Reshaping a nanobody against a Bacillales VOC domain protein

The surface this nanobody covered in the models was a patch of beta strands and neighbouring loops on a VOC domain-containing protein from Bacillales. It offered aromatic rings, a pair of prolines, an edge with several charged residues, and the target's C-terminal tail. The structures here were computed, and every gain or loss in binding was a prediction rather than a measurement.

Target sequence: MKLAFLYYPVTNLEDSLAFYRNTFGFEEAWREGEHTVALVLPNSDVRMLIEEDEQELSAGGVFLVDSVDAFYKEHKEYMTFVKEPLDIPPGRYAICRDISGNCLRIIDFSKEKATV

Starting nanobody: QVQLQESGGGSVQPGGSLTLSCAASGYTFSKYAMGWFRQAPGKENEGVAAIDYNGKFTTYADSVKGRFTISRDNAKDTVYLRMNSLKPEDTAIYYCASGGMQYGGKIYFSYWGQGTQVTVSS

Co-folded model of the target and the binder:
Amino acid sequence: MKLAFLYYPVTNLEDSLAFYRNTFGFEEAWREGEHTVALVLPNSDVRMLIEEDEQELSAGGVFLVDSVDAFYKEHKEYMTFVKEPLDIPPGRYAICRDISGNCLRIIDFSKEKATV
Amino acid sequence: QVQLQESGGGSVQPGGSLTLSCAASGYTFSKYAMGWFRQAPGKENEGVAAIDYNGKFTTYADSVKGRFTISRDNAKDTVYLRMNSLKPEDTAIYYCASGGMQYGGKIYFSYWGQGTQVTVSS
């Protein structure tokens, strides 16, 4: 398991872009679709994702695992999944909760064909 | 509604040249990475070339390095693939792609065009 991204849900993407740029100097690195932007963090290769689609959920890490579907199968009987495994551009994605109710976001990169 | 339209495909003799174009619409093209992929008969889809949003970083498959050049014109919302020294092995359907998610030095593409046929034969 490896930390792949930081994830911060936002209510308005462009307002949040302006806030992080103007307040902290975090520059836009890339976009995915209309609702997701990655920000460059100082002194780190880890990008901070800001996204409108999960604004009711907590911020947290996005963790890279070997297989999201295998992780789900192993843990689904005793962990709460807010989002069961679903497709995203690089692979599969799920959200579960820790024992305190914090979101744990799990990703894999199983769609190698979509890359150069 | 991202739309990608390829053009410029056709038939050419070995050693010839072609330039493919891909016109993009329905989004802010200048914010996104662009790529070219190809699929030859009976083969898996293969990444050919990619270019970052501002054109400063490009990557190529080993099989096309030195022969193919990707470029973009953000004023015309268009990406190009200039193909020189074409070989029969370059025969494929070529797809334009647009994406942005980046991890581990790779770009992951979410939006795809319809494809354009390139045929290299004697």
């Amino acid at each position: 398991m490896k930390l792949a991204f930081l994830y911060y849900p936002v209510t308005n993407l462009e307002d949040s872009l302006a806030f992080y740029r103007n307040t902290f100097g975090f520059e836009e690195a890339w976009r995915e679709g209309e609702h997701t932007v990655a920000l460059v963090l100082p002194n780190s290769d880890v990008r901070m994702l800001i996204e409108e689609d999960e604004q009711e959920l907590s911020a947290g890490g996005v963790f890279l695992v070997d297989s999201v579907d295998a992780f789900y199968k192993e843990h689904k009987e005793y962990m709460t999944f807010v989002k069961e495994p679903l497709d995203i551009p690089p692979g599969r994605y799920a959200i579960c909760r820790d024992i305190s109710g914090n979101c744990l976001r799990i990703i894999d990169f199983s769609k190698e064909k979509a890359t150069v | 509604q991202v739309q990608l339209q390829e053009s410029g495909g056709g038939s050419v003799q070995p050693g010839g040249s072609l330039t493919l174009s891909c016109a993009a619409s329905g989004y802010t093209f200048s914010k996104y990475a662009m790529g070219w992929f190809r699929q030859a008969p009976g083969k898996e889809n293969e990444g050919v070339a990619a270019i970052d949003y501002n054109g400063k970083f490009t990557t190529y498959a080993d099989s096309v390095k030195g022969r193919f050049t990707i470029s973009r014109d953000n004023a015309k919302d268009t990406v190009y693939l200039r193909m020189n020294s074409l070989k029969p092995e370059d025969t494929a359907i070529y797809y334009c792609a647009s994406g942005g998610m980046q991890y581990g030095g790779k770009i992951y593409f979410s939006y795809w065009g319809q494809g354009t046929q390139v045929t290299v034969s004697s």

Residues are numbered sequentially along each chain, without an antibody numbering scheme. The starting design made most of its contacts through CDR3, which lay against the target's Phe5, Trp30, Pro90 and Phe109 and along its tail, from Ala114 to Val116. CDR1 met the target's Arg31 and Gly33. A script chose the substitutions, and each variant was built on the running best and compared with it.

Predicted affinity fell sharply with F109A, in CDR3. The binder's Phe109 had packed against the target's Val116 while its backbone hydrogen-bonded to that of Ala114. With alanine there, no reliable binding pose emerged. Alanine can make the same backbone bond, so the likely problem was the missing ring, which may have supported both the loop and the target's tail.

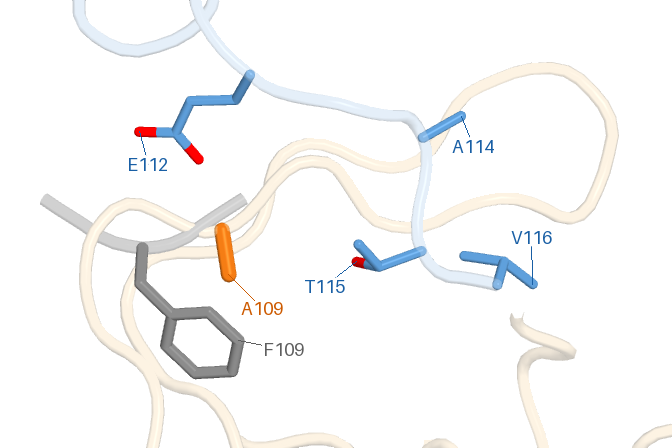
F109A beside the target's Ala114, Thr115 and Val116, with the old side chain in gray, the new one in orange and target residues in blue. Here and below, any dashes link polar atoms that lie close in one sampled model; the text follows the consensus of the predictions, so the two can differ.

Once Y32P in CDR1 and I107H in CDR3 were introduced, the modelled interaction weakened greatly. The binder's Tyr32 had rested on the target's Arg31 and hydrogen-bonded to the Gly33 backbone, while Ile107 had made a backbone hydrogen bond to the target's Thr115. The variant could not be placed with confidence. Proline restricts the backbone and histidine is more polar than isoleucine, but either change could have been responsible.

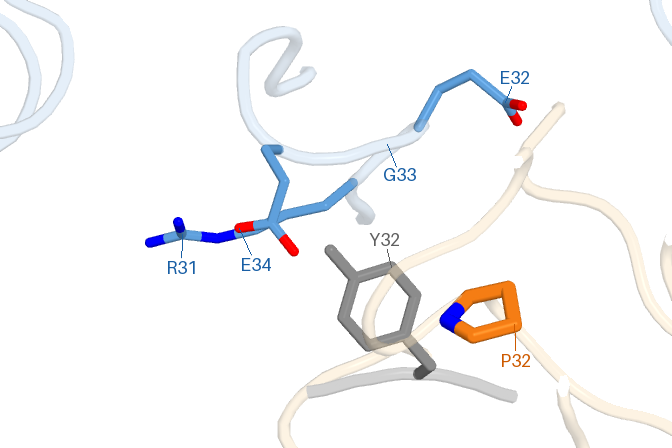
Y32P near the target's Arg31, Glu32, Gly33 and Glu34.

For the Y103M variant, computed affinity dropped far below the running best. Tyr103, in CDR3, had sat against the target's Ala4, Phe5, Leu64 and Phe109, and its replacement left no dependable pose. Methionine is hydrophobic too, which suggested that this site needed the breadth and rigidity of a ring.

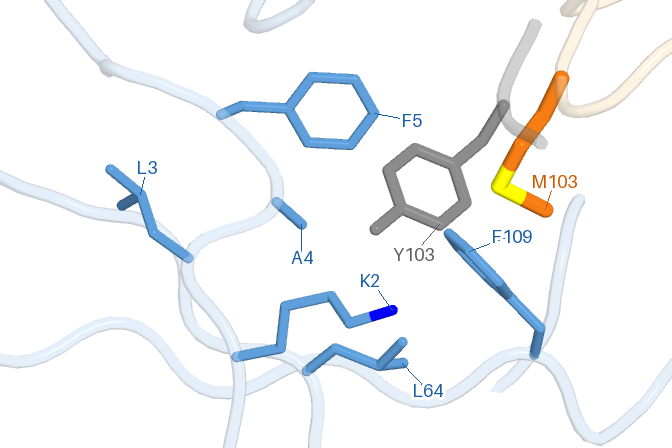
Y103M overlaid on the earlier design's pose, near the target's Ala4, Phe5, Leu64 and Phe109.

From what the model said, G105D with Y108F, both in CDR3, likely had little effect on binding. Gly105 had no consistent contact, and aspartate only grazed the target's Val116. Phe108 kept the tyrosine's contacts with the target's Pro90, Phe109 and Thr115 and added Pro89, while the binder's Met101 gained a backbone hydrogen bond to the target's Glu32. The hydroxyl at 108 seemed dispensable, although opposing effects could have cancelled. Neither substitution was kept.

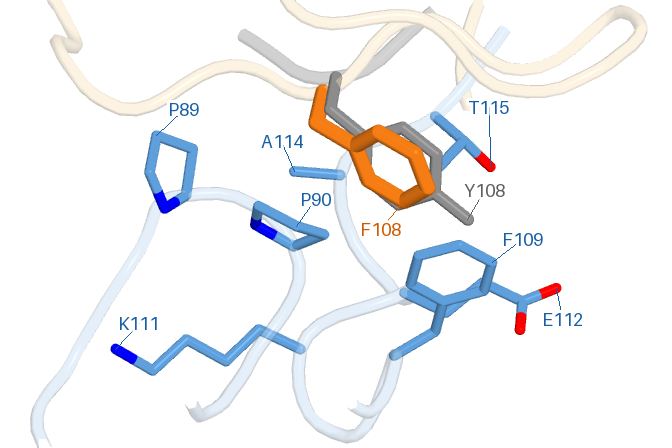
Y108F among the target's Pro89, Pro90, Phe109 and Thr115.

Y103I with Y108F yielded a binder expected to grip the target far less firmly. Both tyrosines had touched the target's Phe109, and without them the complex had no convincing pose. Since Y108F had just been tolerated in another pairing, suspicion fell on Ile103, whose short, branched side chain would cover the target's Ala4 and Phe5 poorly.

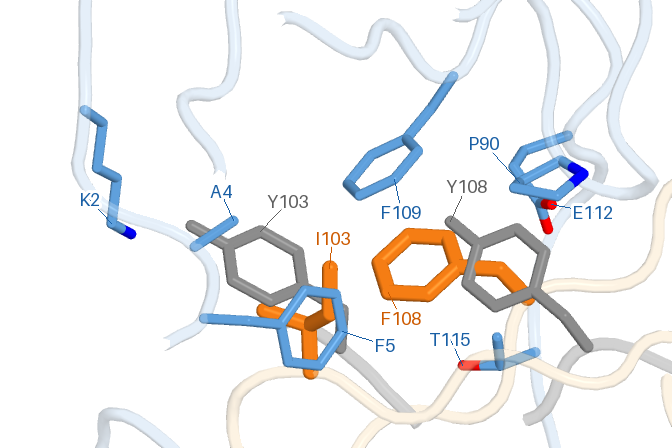
Y103I and Y108F near the target's Ala4, Phe5, Pro90 and Phe109.

I107R with Y108T was predicted to reduce affinity severely. These CDR3 neighbours had both contacted the target's Thr115, and the variant had no trustworthy pose. Threonine removed the ring that had covered the target's Pro90 and Phe109, while arginine put a long, charged side chain beside the tail. Their effects could not be separated.

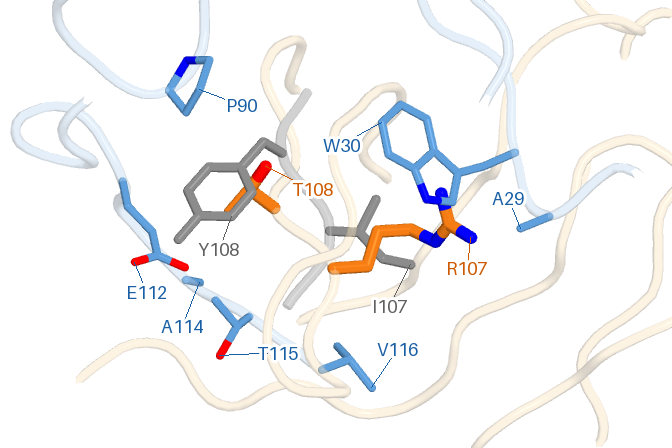
I107R and Y108T near the target's Pro90, Ala114, Thr115 and Val116.

With Y103N, predicted affinity was badly compromised. Again the model found no reliable placement. Asparagine is small and polar, an unlikely match for the target's Ala4, Phe5, Leu64 and Phe109. With flexible, branched and polar replacements all faring poorly, the simplest inference was that position 103 needed its aromatic ring.

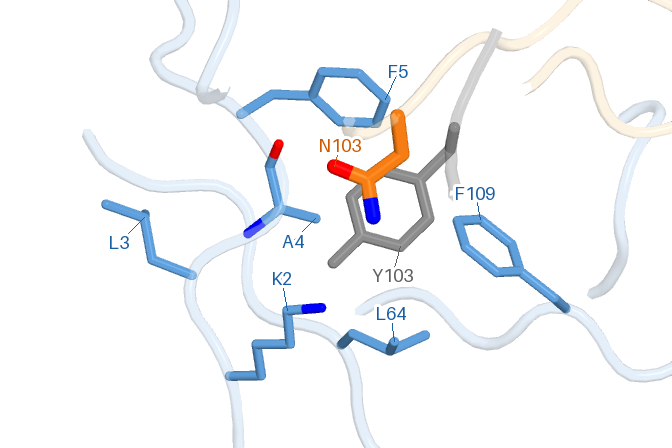
Y103N near the target's Ala4, Phe5, Leu64 and Phe109.

Once K31Y was introduced in CDR1, the computed interaction strengthened greatly. The binder's Lys31 had lain against the target's Arg31, placing two positive charges close together. Tyrosine kept that contact, extended it to Gly33 and Glu34, and formed a backbone-to-backbone hydrogen bond with Gly33. The binder's Tyr32 gave up its Arg31 contact and its hydrogen bond to Gly33, but Tyr53 in CDR2 now hydrogen-bonded to the target's Glu28 and packed on Trp30 and Arg31. Relief of charge repulsion and broader packing probably both helped. This variant became the running best.

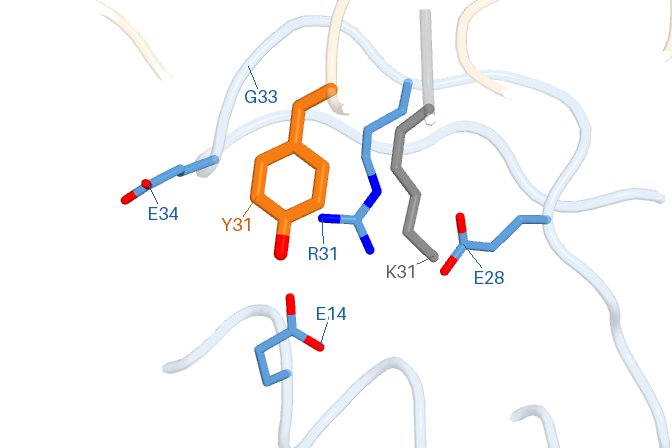
K31Y beside the target's Glu28, Arg31, Gly33 and Glu34.

For the M101F variant, modelled affinity rose. In the running best, this CDR3 methionine had touched the target's Phe5, Trp30, Pro90 and Phe109. Phenylalanine kept the first three and reached Pro89 in place of Phe109. The binder's Gln102 gained a backbone hydrogen bond to the target's Trp30, while Tyr108 lost touch with the target's Phe109. A flat, rigid ring plausibly fitted better among these aromatics and prolines. M101F was carried forward alongside K31Y.

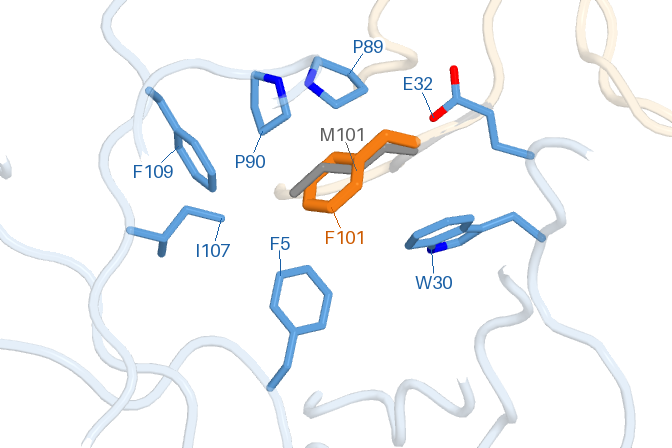
M101F among the target's Phe5, Trp30, Pro89, Pro90 and Phe109.

According to the model, Q102R likely diminished binding by a wide margin. Like glutamine, arginine at this CDR3 position packed on the target's Trp30 and kept the backbone hydrogen bond to it, and it even added a bond to the Ala29 backbone. The contacts did not explain the loss, though a positive charge without an acidic partner may have been costly.

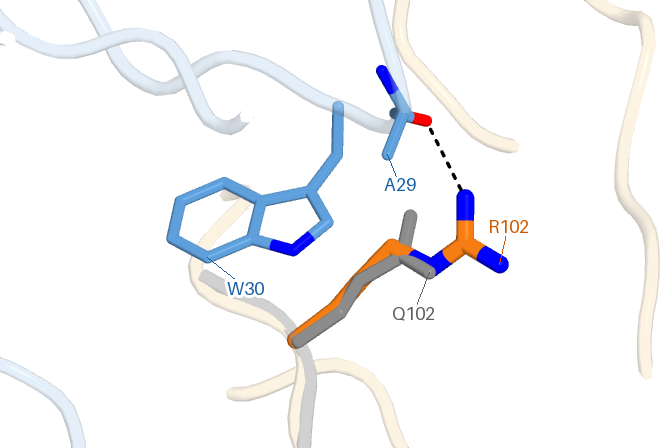
Q102R beside the target's Ala29 and Trp30.

Y32H yielded a binder predicted to hold the target much more loosely. By now the binder's Tyr32 rested on the target's Glu32 and Gly33, and the smaller histidine reached only Gly33. Although Phe101 picked up the target's Phe109, Gln102 lost its backbone bond to Trp30 and Lys106 lost contact with Val116. The full-sized tyrosine may have helped seat CDR3 as well as CDR1.

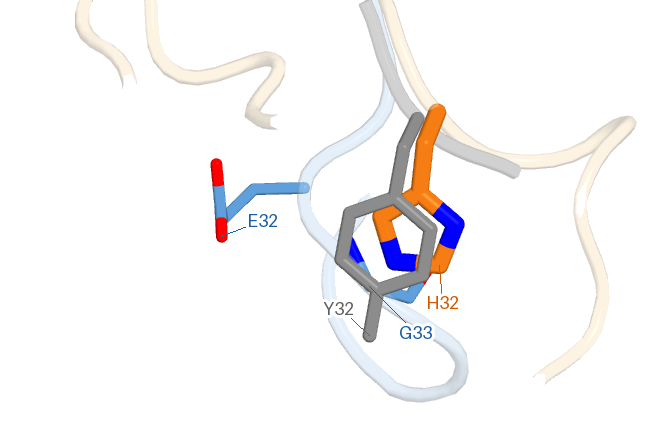
Y32H beside the target's Glu32 and Gly33.

G99Y, compared with the running best, was predicted to cut affinity steeply. Gly99, near the start of CDR3, had only brushed the target's Arg31 and Glu32, and tyrosine left no credible pose. There may have been no room for a ring, or the loop may have needed glycine's flexibility.

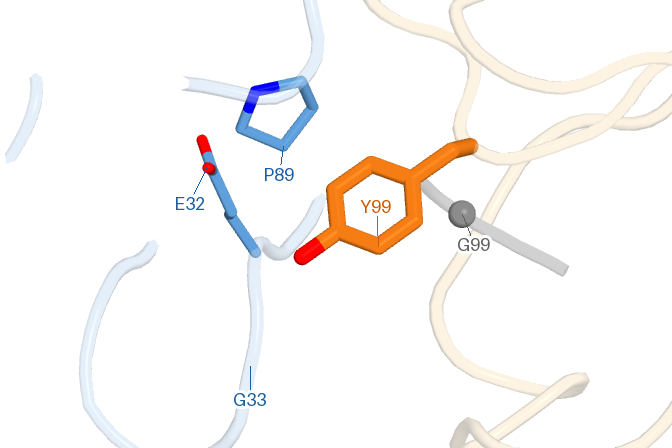
G99Y near the target's Glu32, Gly33 and Pro89.

With F101V, predicted affinity declined. Valine still touched the target's Trp30 and Pro90 and picked up Glu32, but it lost Phe5 and Pro89. The binder's Tyr108 regained the target's Phe109, while Tyr31 lost Arg31 and Gln102 lost its backbone bond to Trp30. Valine was probably too short to reach Phe5, as methionine and phenylalanine both had.

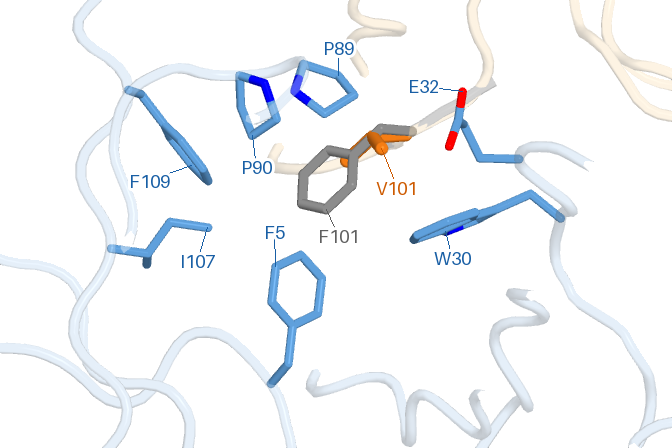
F101V among the target's Phe5, Trp30, Glu32, Pro89 and Pro90.

Once F101I was introduced, the modelled interaction weakened markedly. Isoleucine touched the same target residues as valine and likewise missed Phe5 and Pro89. The binder's Tyr103, Tyr108 and Ser110 gained packing, but backbone hydrogen bonds vanished between its Gln102 and the target's Trp30, its Ile107 and Val116, and its Phe109 and Ala114. The loosened hold on the tail may explain why this branched residue fared worse than valine.

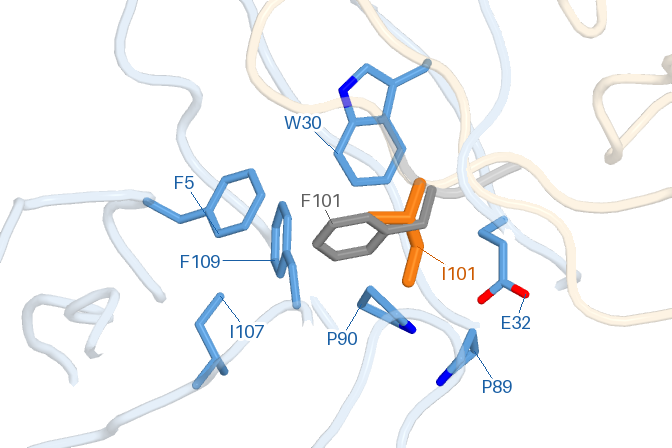
F101I among the target's Phe5, Trp30, Glu32, Pro89 and Pro90.

For the variant combining T58I in CDR2 with Y108F, computed affinity rose above the running best. Neither threonine nor isoleucine at 58 made a lasting target contact. Phe108 kept the tyrosine's packing on the target's Pro90 and Thr115 and added Phe109 and Lys111, and the binder's Phe101 also reached the target's Phe109. This suggested a snugger hydrophobic cluster, but Y108F was never tested alone and an indirect effect of Ile58 remained possible. Both substitutions were kept.

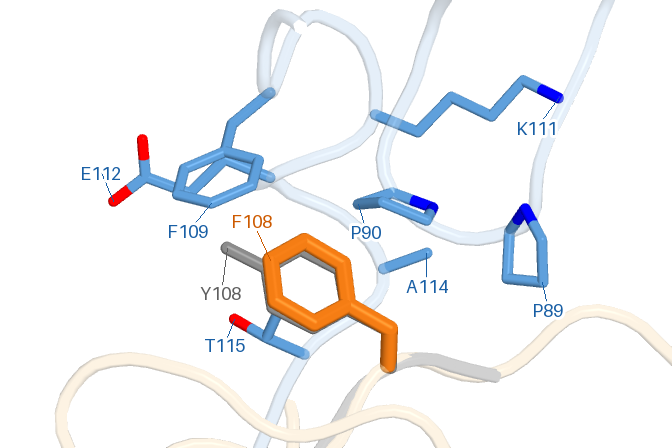
Y108F among the target's Pro90, Phe109, Lys111 and Thr115.

From what the model said, Y32N with T59W likely diminished binding. Asparagine traded the tyrosine's packing on the target's Glu32 and Gly33 for a hydrogen bond to the Gly33 backbone. In CDR2, Trp59 touched the target's Val116 as threonine had, while the binder's Ala50 lost that contact. Lost CDR1 packing, crowding at the tail, or both could have been the cause.

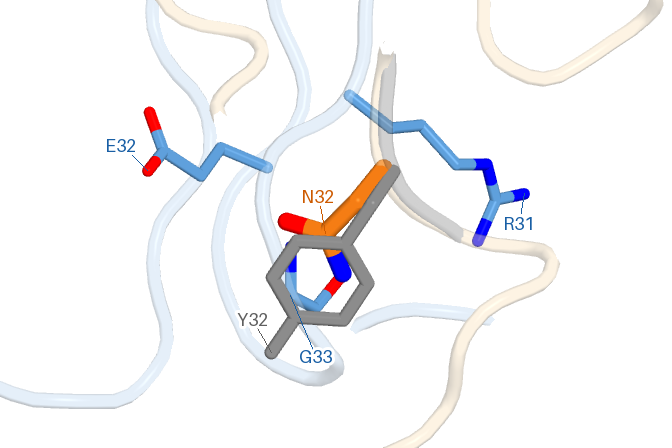
Y32N near the target's Arg31, Glu32 and Gly33.

The overall best design carried K31Y, T58I, M101F and Y108F. It had a confidently modelled interface and was predicted to bind far better than the starting nanobody.

Final nanobody: QVQLQESGGGSVQPGGSLTLSCAASGYTFSYYAMGWFRQAPGKENEGVAAIDYNGKFITYADSVKGRFTISRDNAKDTVYLRMNSLKPEDTAIYYCASGGFQYGGKIFFSYWGQGTQVTVSS

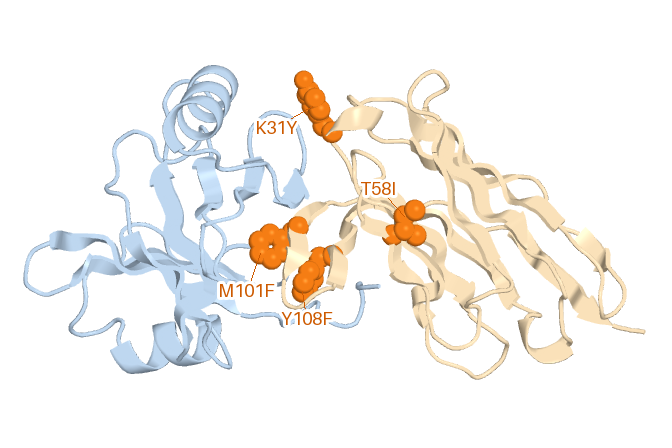
The whole final complex, with the target in pale blue, the binder in pale orange and the side chains that differ from the start as orange spheres.

For this target, the predictions favored aromatic CDR3 side chains over the hydrophobic patch: phenylalanine at 101 against the target's Phe5, Trp30 and Pro90, tyrosine at 103 against Ala4, Phe5 and Phe109, and a ring at 108 beside Pro90. They favored holding the target's tail with a phenylalanine at binder position 109 and backbone hydrogen bonds from 107 and 109. Along the target's Arg31 to Glu34, they preferred tyrosines at binder positions 31 and 32, with Tyr53 reaching the target's Glu28.

The predictions argued against lysine facing the target's Arg31, arginine in place of the binder's Gln102, short branched residues at 101 and a bulky replacement for Gly99. Every variant that replaced the ring at binder position 103 or 109, or the tyrosine at 32, was also expected to bind more weakly.